Student: The target is the bacterial RNA-binding protein Hfq: MPFKLQETFLNTARKQRIRVSIYLVNGIRLQGRIRSFDTYTILLDDGRNQTLVFKHAITTIIPSERIEFKFLGGGEEQQGAEAGTQTAEGEIDPNAL

The starting nanobody is: EVKLVESGGGLVQPGGSLRLSCAASGSGSNFDIMGWYRQTPGKQRDLVADITSRGNPWYGDSVKGRFTISRDNTKNTVYLQMNSLKPEDTAVYYCYGEDPIYKKYWGQGTQVTVSS

The predicted pose of the binder on its target:
Amino acid sequence: MPFKLQETFLNTARKQRIRVSIYLVNGIRLQGRIRSFDTYTILLDDGRNQTLVFKHAITTIIPSERIEFKFLGGGEEQQGAEAGTQTAEGEIDPNAL
Amino acid sequence: EVKLVESGGGLVQPGGSLRLSCAASGSGSNFDIMGWYRQTPGKQRDLVADITSRGNPWYGDSVKGRFTISRDNTKNTVYLQMNSLKPEDTAVYYCYGEDPIYKKYWGQGTQVTVSS
Repeated sequence: MPFKLQETFLNTARKQRIRVSIYLVNGIRLQGRIRSFDTYTILLDDGRNQTLVFKHAITTIIPSERIEFKFLGGGEEQQGAEAGTQTAEGEIDPNAL
Repeated sequence: EVKLVESGGGLVQPGGSLRLSCAASGSGSNFDIMGWYRQTPGKQRDLVADITSRGNPWYGDSVKGRFTISRDNTKNTVYLQMNSLKPEDTAVYYCYGEDPIYKKYWGQGTQVTVSS
């Protein structure tokens, strides 16, 4: 499975409850935690209000904590020298532990 | 069953200090976020401060620099040290927790009154 940087960044920040600052093209800064997102939007929650932010209006997203990416994708070699039977996601899976 | 029990509220003079504690107990009280909201009559609850299980805190603008949130994961307890208290800080303070599936839990609240 190919690594998708945007999706992985947003989903990691969401799961770990990392607060982010979102800077808009008009210079406004929004802060909060990402509750959900899809292809075009991010739902941001600051504890008082929810804001649906359209991704095309965003210049930068700054997390309050370093986002740590665990290795995803190619796991170990398929059974060494044996028939490769690895499917695209092997032992999840919790690769994302 | 999950419980959140606050303590440490009371009456204090302006400029004084209080320390709130909130102990979480019960099966399912593994919270990704713990924190404090406060509410005055006729207004919505305001987020005062929260802290992740990794120890990363956040503070509302009106309390930053005066309040310190901390958390002891081994005791499943969150603390709010409130310094330089102002009359505007008078409110019922509610302990808050959010678990890994985003379920929200609230304490019953403790009154803090700052009066000269």

Every structure and binding outcome discussed here comes from computation, not from experiment.

Numbering straight along each chain, the first variant is Trp58→Gln in the binder's CDR2, where the tryptophan lies against the target's Arg19. What happens?

Tutor: Computed binding goes down sharply, and the variant has no reliable placement on Hfq. A broad aromatic ring can cover an arginine's flat, charged end, which glutamine probably does poorly. The starting design remains the parent.

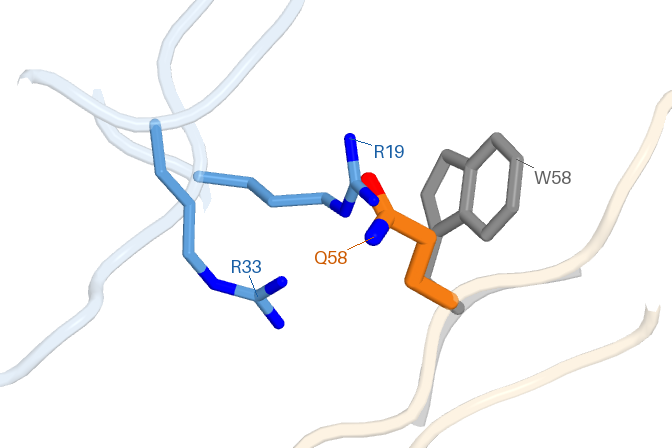
Trp58→Gln on the parent's pose near Arg19 and Arg33, with the old side chain gray, the new one orange and target residues blue. The close-ups each come from a single predicted structure, whose polar contacts are dashed; the text goes by what most predictions agree on, which may be fewer bonds.

Student: What about Pro100→Trp/Tyr102→His in CDR3? The proline grazes Hfq's Arg17, while the tyrosine rests on Arg17 and hydrogen-bonds to it and to Arg14.

Tutor: The pair is predicted to impair binding, and its position is uncertain. Histidine may not reach the tyrosine's partners, or losing proline may loosen the loop; the effects can't be separated.

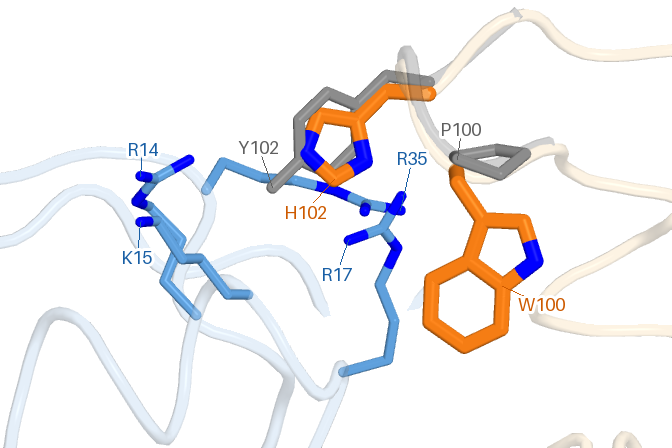
Pro100→Trp/Tyr102→His on the parent's pose, with target Arg14, Lys15, Arg17 and Arg35.

Student: Asn56 in CDR2 sits against the target's Glu65. How does Asn56→Val fare?

Tutor: It is predicted to improve binding and becomes the parent. Valine still touches Glu65, so no new partner explains the gain. Perhaps a small nonpolar group suits the carbon stretch of the glutamate.

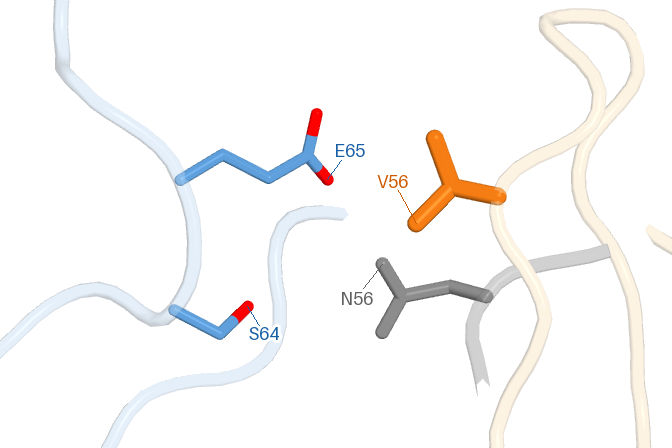
Asn56→Val beside target Ser64 and Glu65.

Student: And Asp50→Val? This CDR2 aspartate forms salt bridges with Hfq's Arg19 and Arg33.

Tutor: Computed binding goes down steeply, with no dependable pose. Valine cannot offset either positive charge, which is the likely cost.

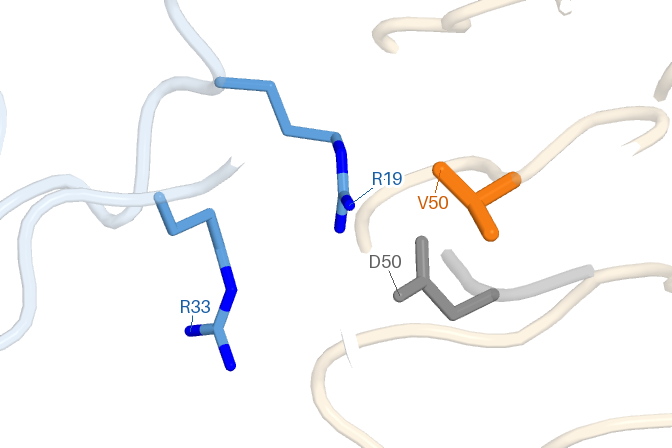
Asp50→Val with target Arg19 and Arg33.

Student: Next is Val56→Phe, changing the valine that meets the target's Glu65.

Tutor: That is predicted to impair binding, and the binder's placement becomes unclear. Since valine does better than both asparagine and phenylalanine, the spot seems to prefer something nonpolar and compact. Val56 stays.

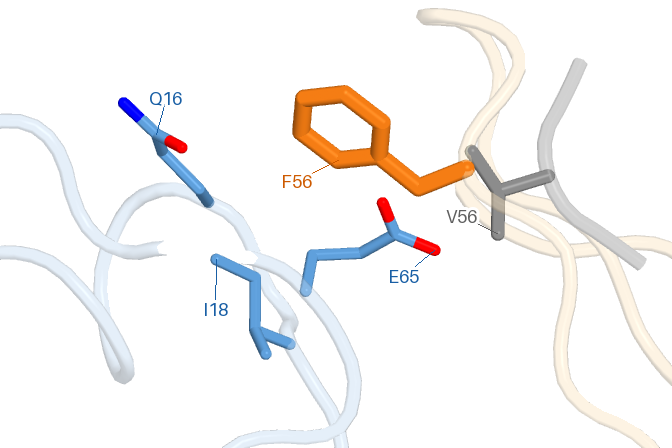
Val56→Phe near target Gln16, Ile18 and Glu65.

Student: What does Asp50→Tyr do, again replacing the acid that bridges Hfq's Arg19 and Arg33?

Tutor: It is predicted to impair binding severely and gives no trustworthy pose. Aromatic rings can pair with arginine, but here a ring apparently cannot stand in for a small negative group.

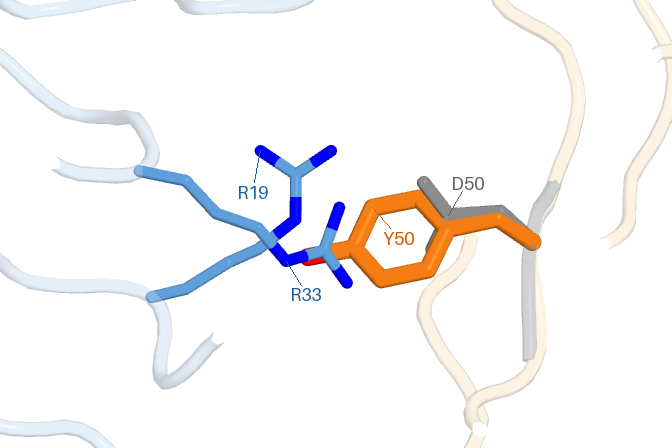
Asp50→Tyr on the parent's pose, with target Arg19 and Arg33.

Student: Consider Ile33→Tyr/Tyr102→Met/Lys104→Arg. Ile33 in CDR1 touches the target's Arg17 and Arg33, Tyr102 hydrogen-bonds to its Arg14 and Arg17, and Lys104 in CDR3 lies near its similarly charged Arg35.

Tutor: Computed binding goes far down, and no clear arrangement emerges. Crowding at 33 and loss of the ring at 102 are both plausible causes, while arginine at 104 does nothing to remove the like charge.

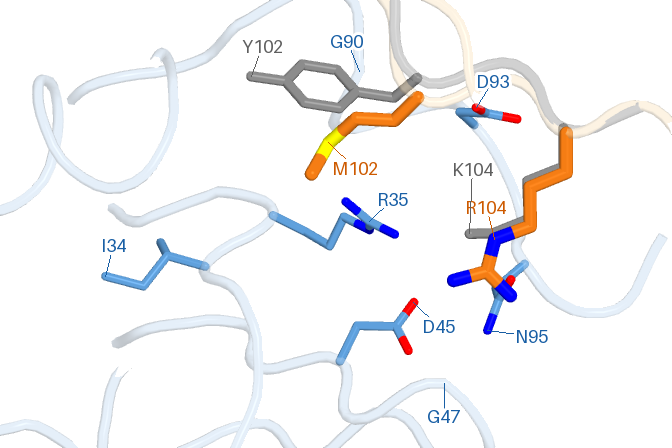
Tyr102→Met and Lys104→Arg on the parent's pose, with target residues including Ile34, Arg35, Asp45 and Gly47.

Student: How about Ile33→Val, at that same contact with Hfq's Arg17 and Arg33?

Tutor: Computed binding goes up, making this the parent. Valine touches both arginines, as isoleucine does, so the contacts don't explain the change. Being one carbon smaller may ease the fit.

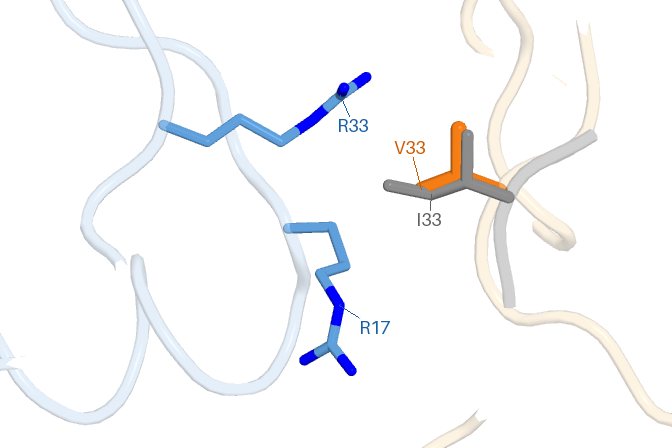
Ile33→Val with target Arg17 and Arg33.

Student: Then comes Val33→Ser/Asp99→Ala. The valine meets those two target arginines, and the backbone of Asp99 in CDR3 hydrogen-bonds to Arg17.

Tutor: Together they are predicted to impair binding greatly, leaving the pose unresolved. Serine offers less nonpolar surface, which may matter. Alanine could still make a backbone bond, though it might alter the loop's shape.

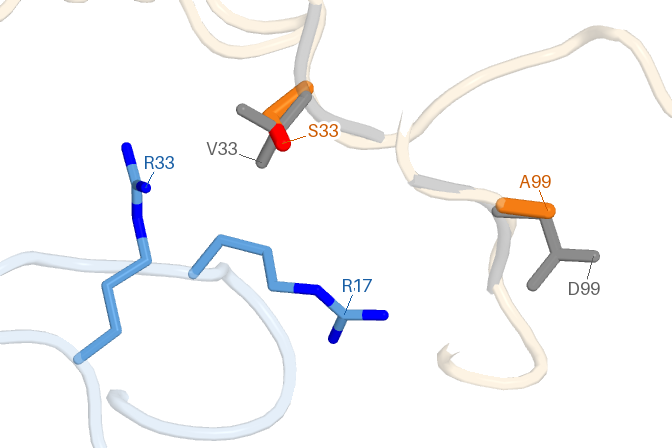
Val33→Ser/Asp99→Ala on the parent's pose, with target Arg17 and Arg33.

Student: What of Asp32→Gly/Asp50→Met/Tyr102→Leu? Asp32 in CDR1 makes a salt bridge to Hfq's Arg17, Asp50 pairs with its Arg19 and Arg33, and Tyr102 contacts its Arg14, Arg17 and Arg35.

Tutor: There is a large drop in computed binding, with no credible placement. Two acids and a ring leave an arginine-rich surface at once. Judging from the single mutations, losing Asp50 could be enough.

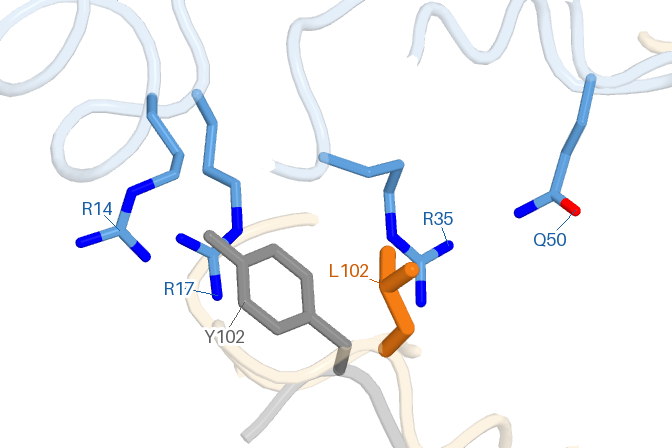
Tyr102→Leu on the parent's pose, with target Arg14, Arg17, Arg35 and Gln50.

Student: And Val33→Tyr/Thr52→Gln/Asp99→Trp? Val33 rests on the target's Arg17 and Arg33, Thr52 in CDR2 just brushes them, and Asp99 bonds to Arg17 through its backbone.

Tutor: This variant is predicted to impair binding badly, and where it would sit is unclear. All three side chains grow around Arg17, so crowding is a reasonable guess, though no one mutation can be blamed.

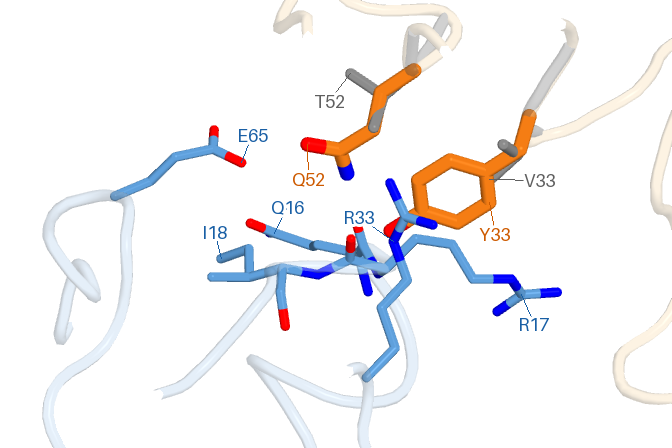
Val33→Tyr and Thr52→Gln on the parent's pose, with target Gln16, Arg17, Ile18, Arg33 and Glu65.

Student: Now Gly28→Asn/Tyr102→Trp. Gly28 in CDR1 has no consistent contact with Hfq, while Tyr102 hydrogen-bonds to its Arg14 and Arg17 and lies against Arg17 and Arg35.

Tutor: Computed binding goes up, and both mutations pass into the parent. Trp102 gives up the hydrogen bonds but spreads across the target's Arg17, Arg33, Ile34, Arg35 and Asp45. That wider coverage is the likelier cause, as Asn28 still has no regular partner, but neither mutation is tested alone.

The binder also shifts. Its Lys104 now meets the target's Gly47, and its Glu98 comes near the like-charged Asp45. In the framework, Tyr37 loses a hydrogen bond to the backbone of Hfq's Gly47, and Asp46 loses a salt bridge to Hfq's Arg48.

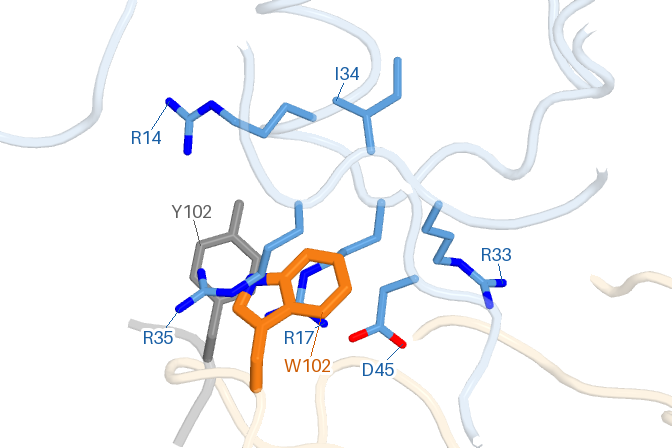
Tyr102→Trp with target Arg14, Arg17, Arg33, Ile34, Arg35 and Asp45.

Student: What about Arg54→Leu/Tyr96→Glu/Asp99→Glu? Arg54 in CDR2 lies along the target's Gln16, hydrogen-bonds to its backbone and forms a salt bridge with Glu65. In CDR3, Tyr96 covers Hfq's Gly47, and Asp99 has its backbone bond to Arg17.

Tutor: Computed binding goes down heavily, without a settled pose. Leucine can make neither of the arginine's polar links, and glutamate at 96 would put a charge near the target's Asp45 and Asp46. Either could contribute.

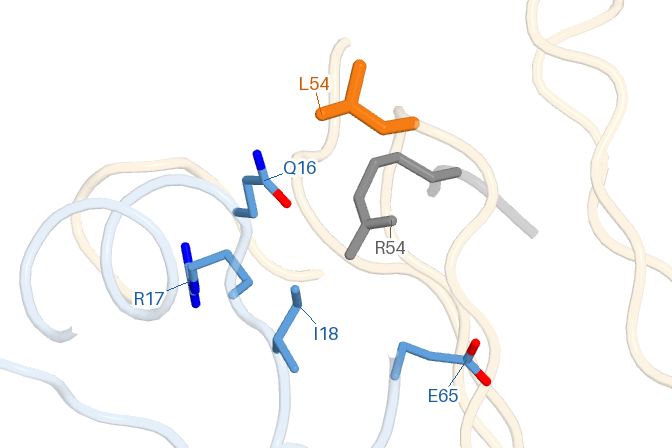
Arg54→Leu with target Gln16, Arg17, Ile18 and Glu65.

Student: How does Asp50→Ser/Tyr96→Ile/Pro100→Ser turn out? Asp50 bridges Hfq's Arg19 and Arg33, Tyr96 touches its Gly47, and the backbone of Pro100 hydrogen-bonds to its Arg17.

Tutor: It is predicted to impair binding by a wide margin, and the binder moves. Ser50 only skims Leu97, the target's last residue, Ile96 has no lasting contact, and Ser100 keeps the backbone bond. The binder's Glu98 gains a salt bridge to Hfq's Arg33, but Val33 loses that arginine and Arg54 loses both polar links. This fits the idea that Asp50 holds the binder in place, without isolating it.

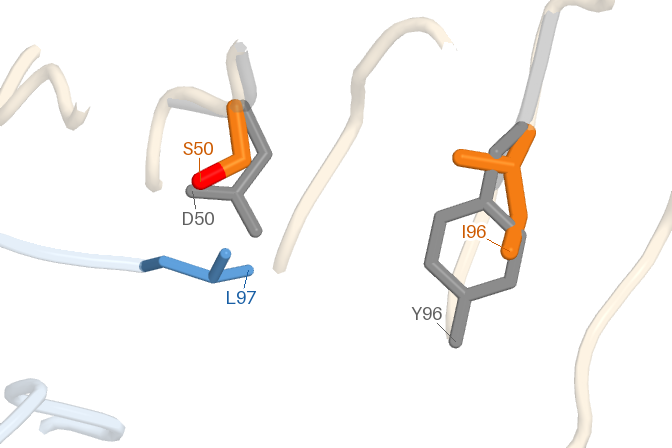
Asp50→Ser and Tyr96→Ile near target Leu97, with the parent laid onto the new pose.

Student: Next, Arg54→Tyr/Tyr96→Leu/Asp99→Tyr. In the parent, these residues contact the target's Gln16 and Glu65, its Gly47, and its Arg17, respectively.

Tutor: Computed binding goes down a long way, and the complex has no well-defined arrangement. Tyrosine at 54 lacks the charge to pair with Glu65, although the lost ring at 96 or added bulk at 99 may also matter.

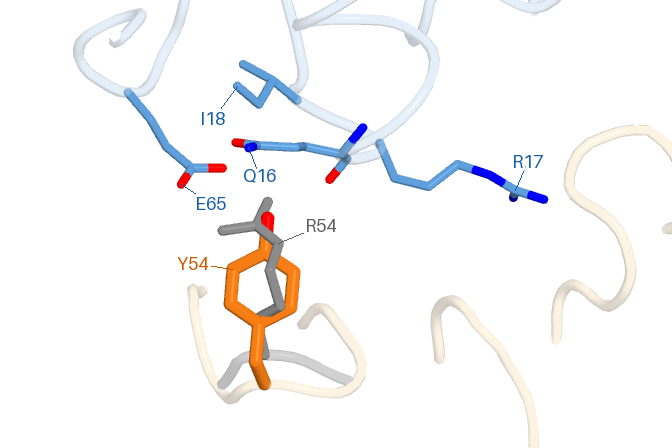
Arg54→Tyr on the parent's pose, with target Gln16, Arg17, Ile18 and Glu65.

Student: And Asp32→Glu/Trp58→Phe/Asp99→Gln? Asp32 touches Hfq's Arg17 and forms a salt bridge with it, Trp58 lies against its Arg19 and Ser64, and Asp99 makes the backbone bond to Arg17.

Tutor: The combination is predicted to improve binding, so it becomes the parent. Phe58 keeps both contacts and adds the target's Gln31. Glu32 still touches Arg17 but without the salt bridge, and Gln99 preserves the backbone bond. The credit can't be divided, but beside the earlier glutamine at 58, this suggests that an aromatic ring matters there more than tryptophan itself.

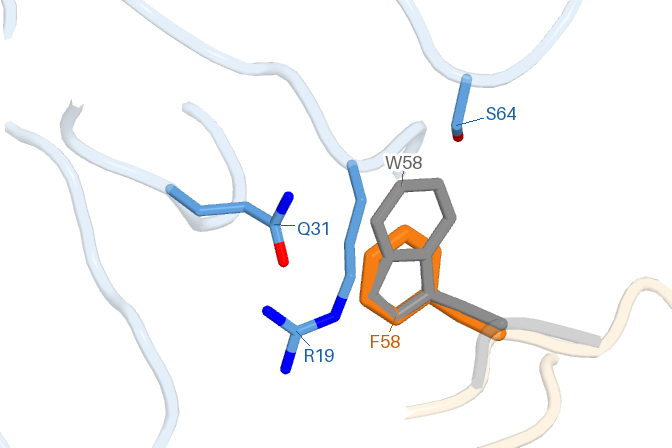
Trp58→Phe with target Arg19, Gln31 and Ser64.

Student: What does Arg54→Leu do by itself? The arginine still bonds to the backbone of Hfq's Gln16 and pairs with its Glu65.

Tutor: It is predicted to impair binding drastically, with no convincing pose. This isolates position 54: nonpolar bulk apparently cannot replace the hydrogen bond and salt bridge. The same loss may underlie the two earlier combinations that replace Arg54.

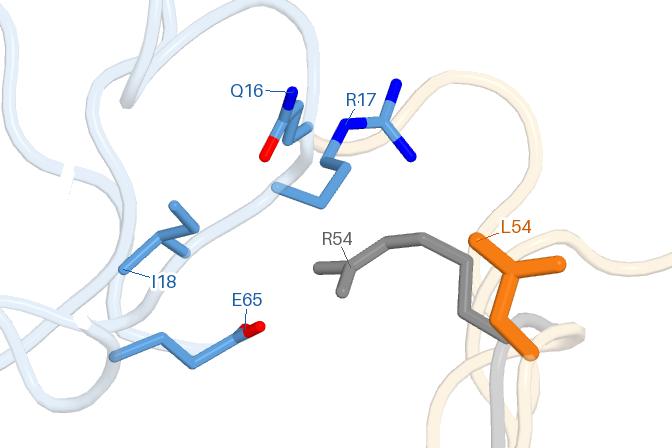
Arg54→Leu on the parent's pose, with target Gln16, Arg17, Ile18 and Glu65.

Student: What about Ile101→Tyr/Lys104→Arg in CDR3? Ile101 lightly contacts the target's Arg17 and Arg35, and Lys104 now forms a salt bridge with its Asp45.

Tutor: Computed binding goes down markedly. Tyr101 finds no stable partner, and Arg104 keeps the salt bridge but sits near Hfq's positive Arg35. The binder's Gln99 and Pro100 both lose their backbone bonds to Arg17. Glu32 regains its salt bridge there and Glu98 moves away from Asp45, but these gains seem too small to offset a disturbed loop.

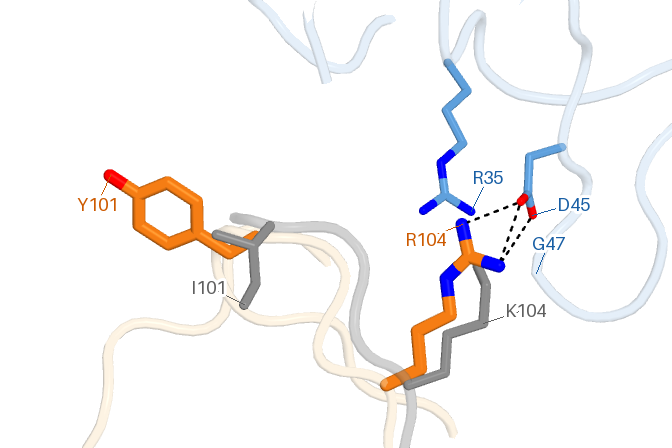
Ile101→Tyr/Lys104→Arg with target Arg35, Asp45 and Gly47.

Student: Which design is best overall, and what does this target want?

Tutor: The best carries Gly28→Asn/Asp32→Glu/Ile33→Val/Asn56→Val/Trp58→Phe/Asp99→Gln/Tyr102→Trp. Its predicted binding is far better than the starting design's, though confidence in the modelled interface is only moderate.

Its sequence is: EVKLVESGGGLVQPGGSLRLSCAASGSNSNFEVMGWYRQTPGKQRDLVADITSRGVPFYGDSVKGRFTISRDNTKNTVYLQMNSLKPEDTAVYYCYGEQPIWKKYWGQGTQVTVSS

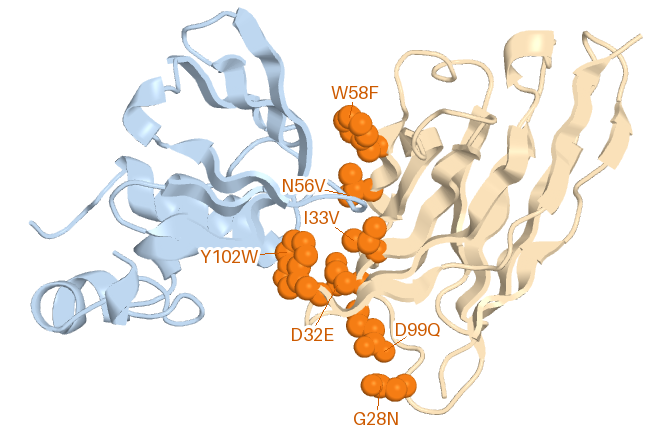
The final complex, with Hfq pale blue, the binder pale orange and side chains that differ from the start as orange spheres.

Tutor: On this arginine-rich face, the predictions favor two charged anchors in the binder: Asp50 for Hfq's Arg19 and Arg33, and Arg54 for its Gln16 backbone and Glu65. They favor compact valines at 33 and 56, and an aromatic ring at 58 over the target's Arg19. A broad ring at 102 also appears useful, though that evidence comes only from combined mutations.

In the best model, the binder's CDR3 holds Hfq's Arg17 through a Glu98 salt bridge and backbone bonds from 99 and 100, while Lys104 pairs with the target's Asp45. Framework residues Tyr37, Gln44, Arg45 and Trp106 gather around Hfq's Arg48, but no variant tests them.

The predictions argue against removing either anchor's charge, losing the ring at 58 or putting a bulky ring at 56. Less certainly, they also disfavor enlarging 33 and making CDR3 changes that pull its backbone away from the target's Arg17.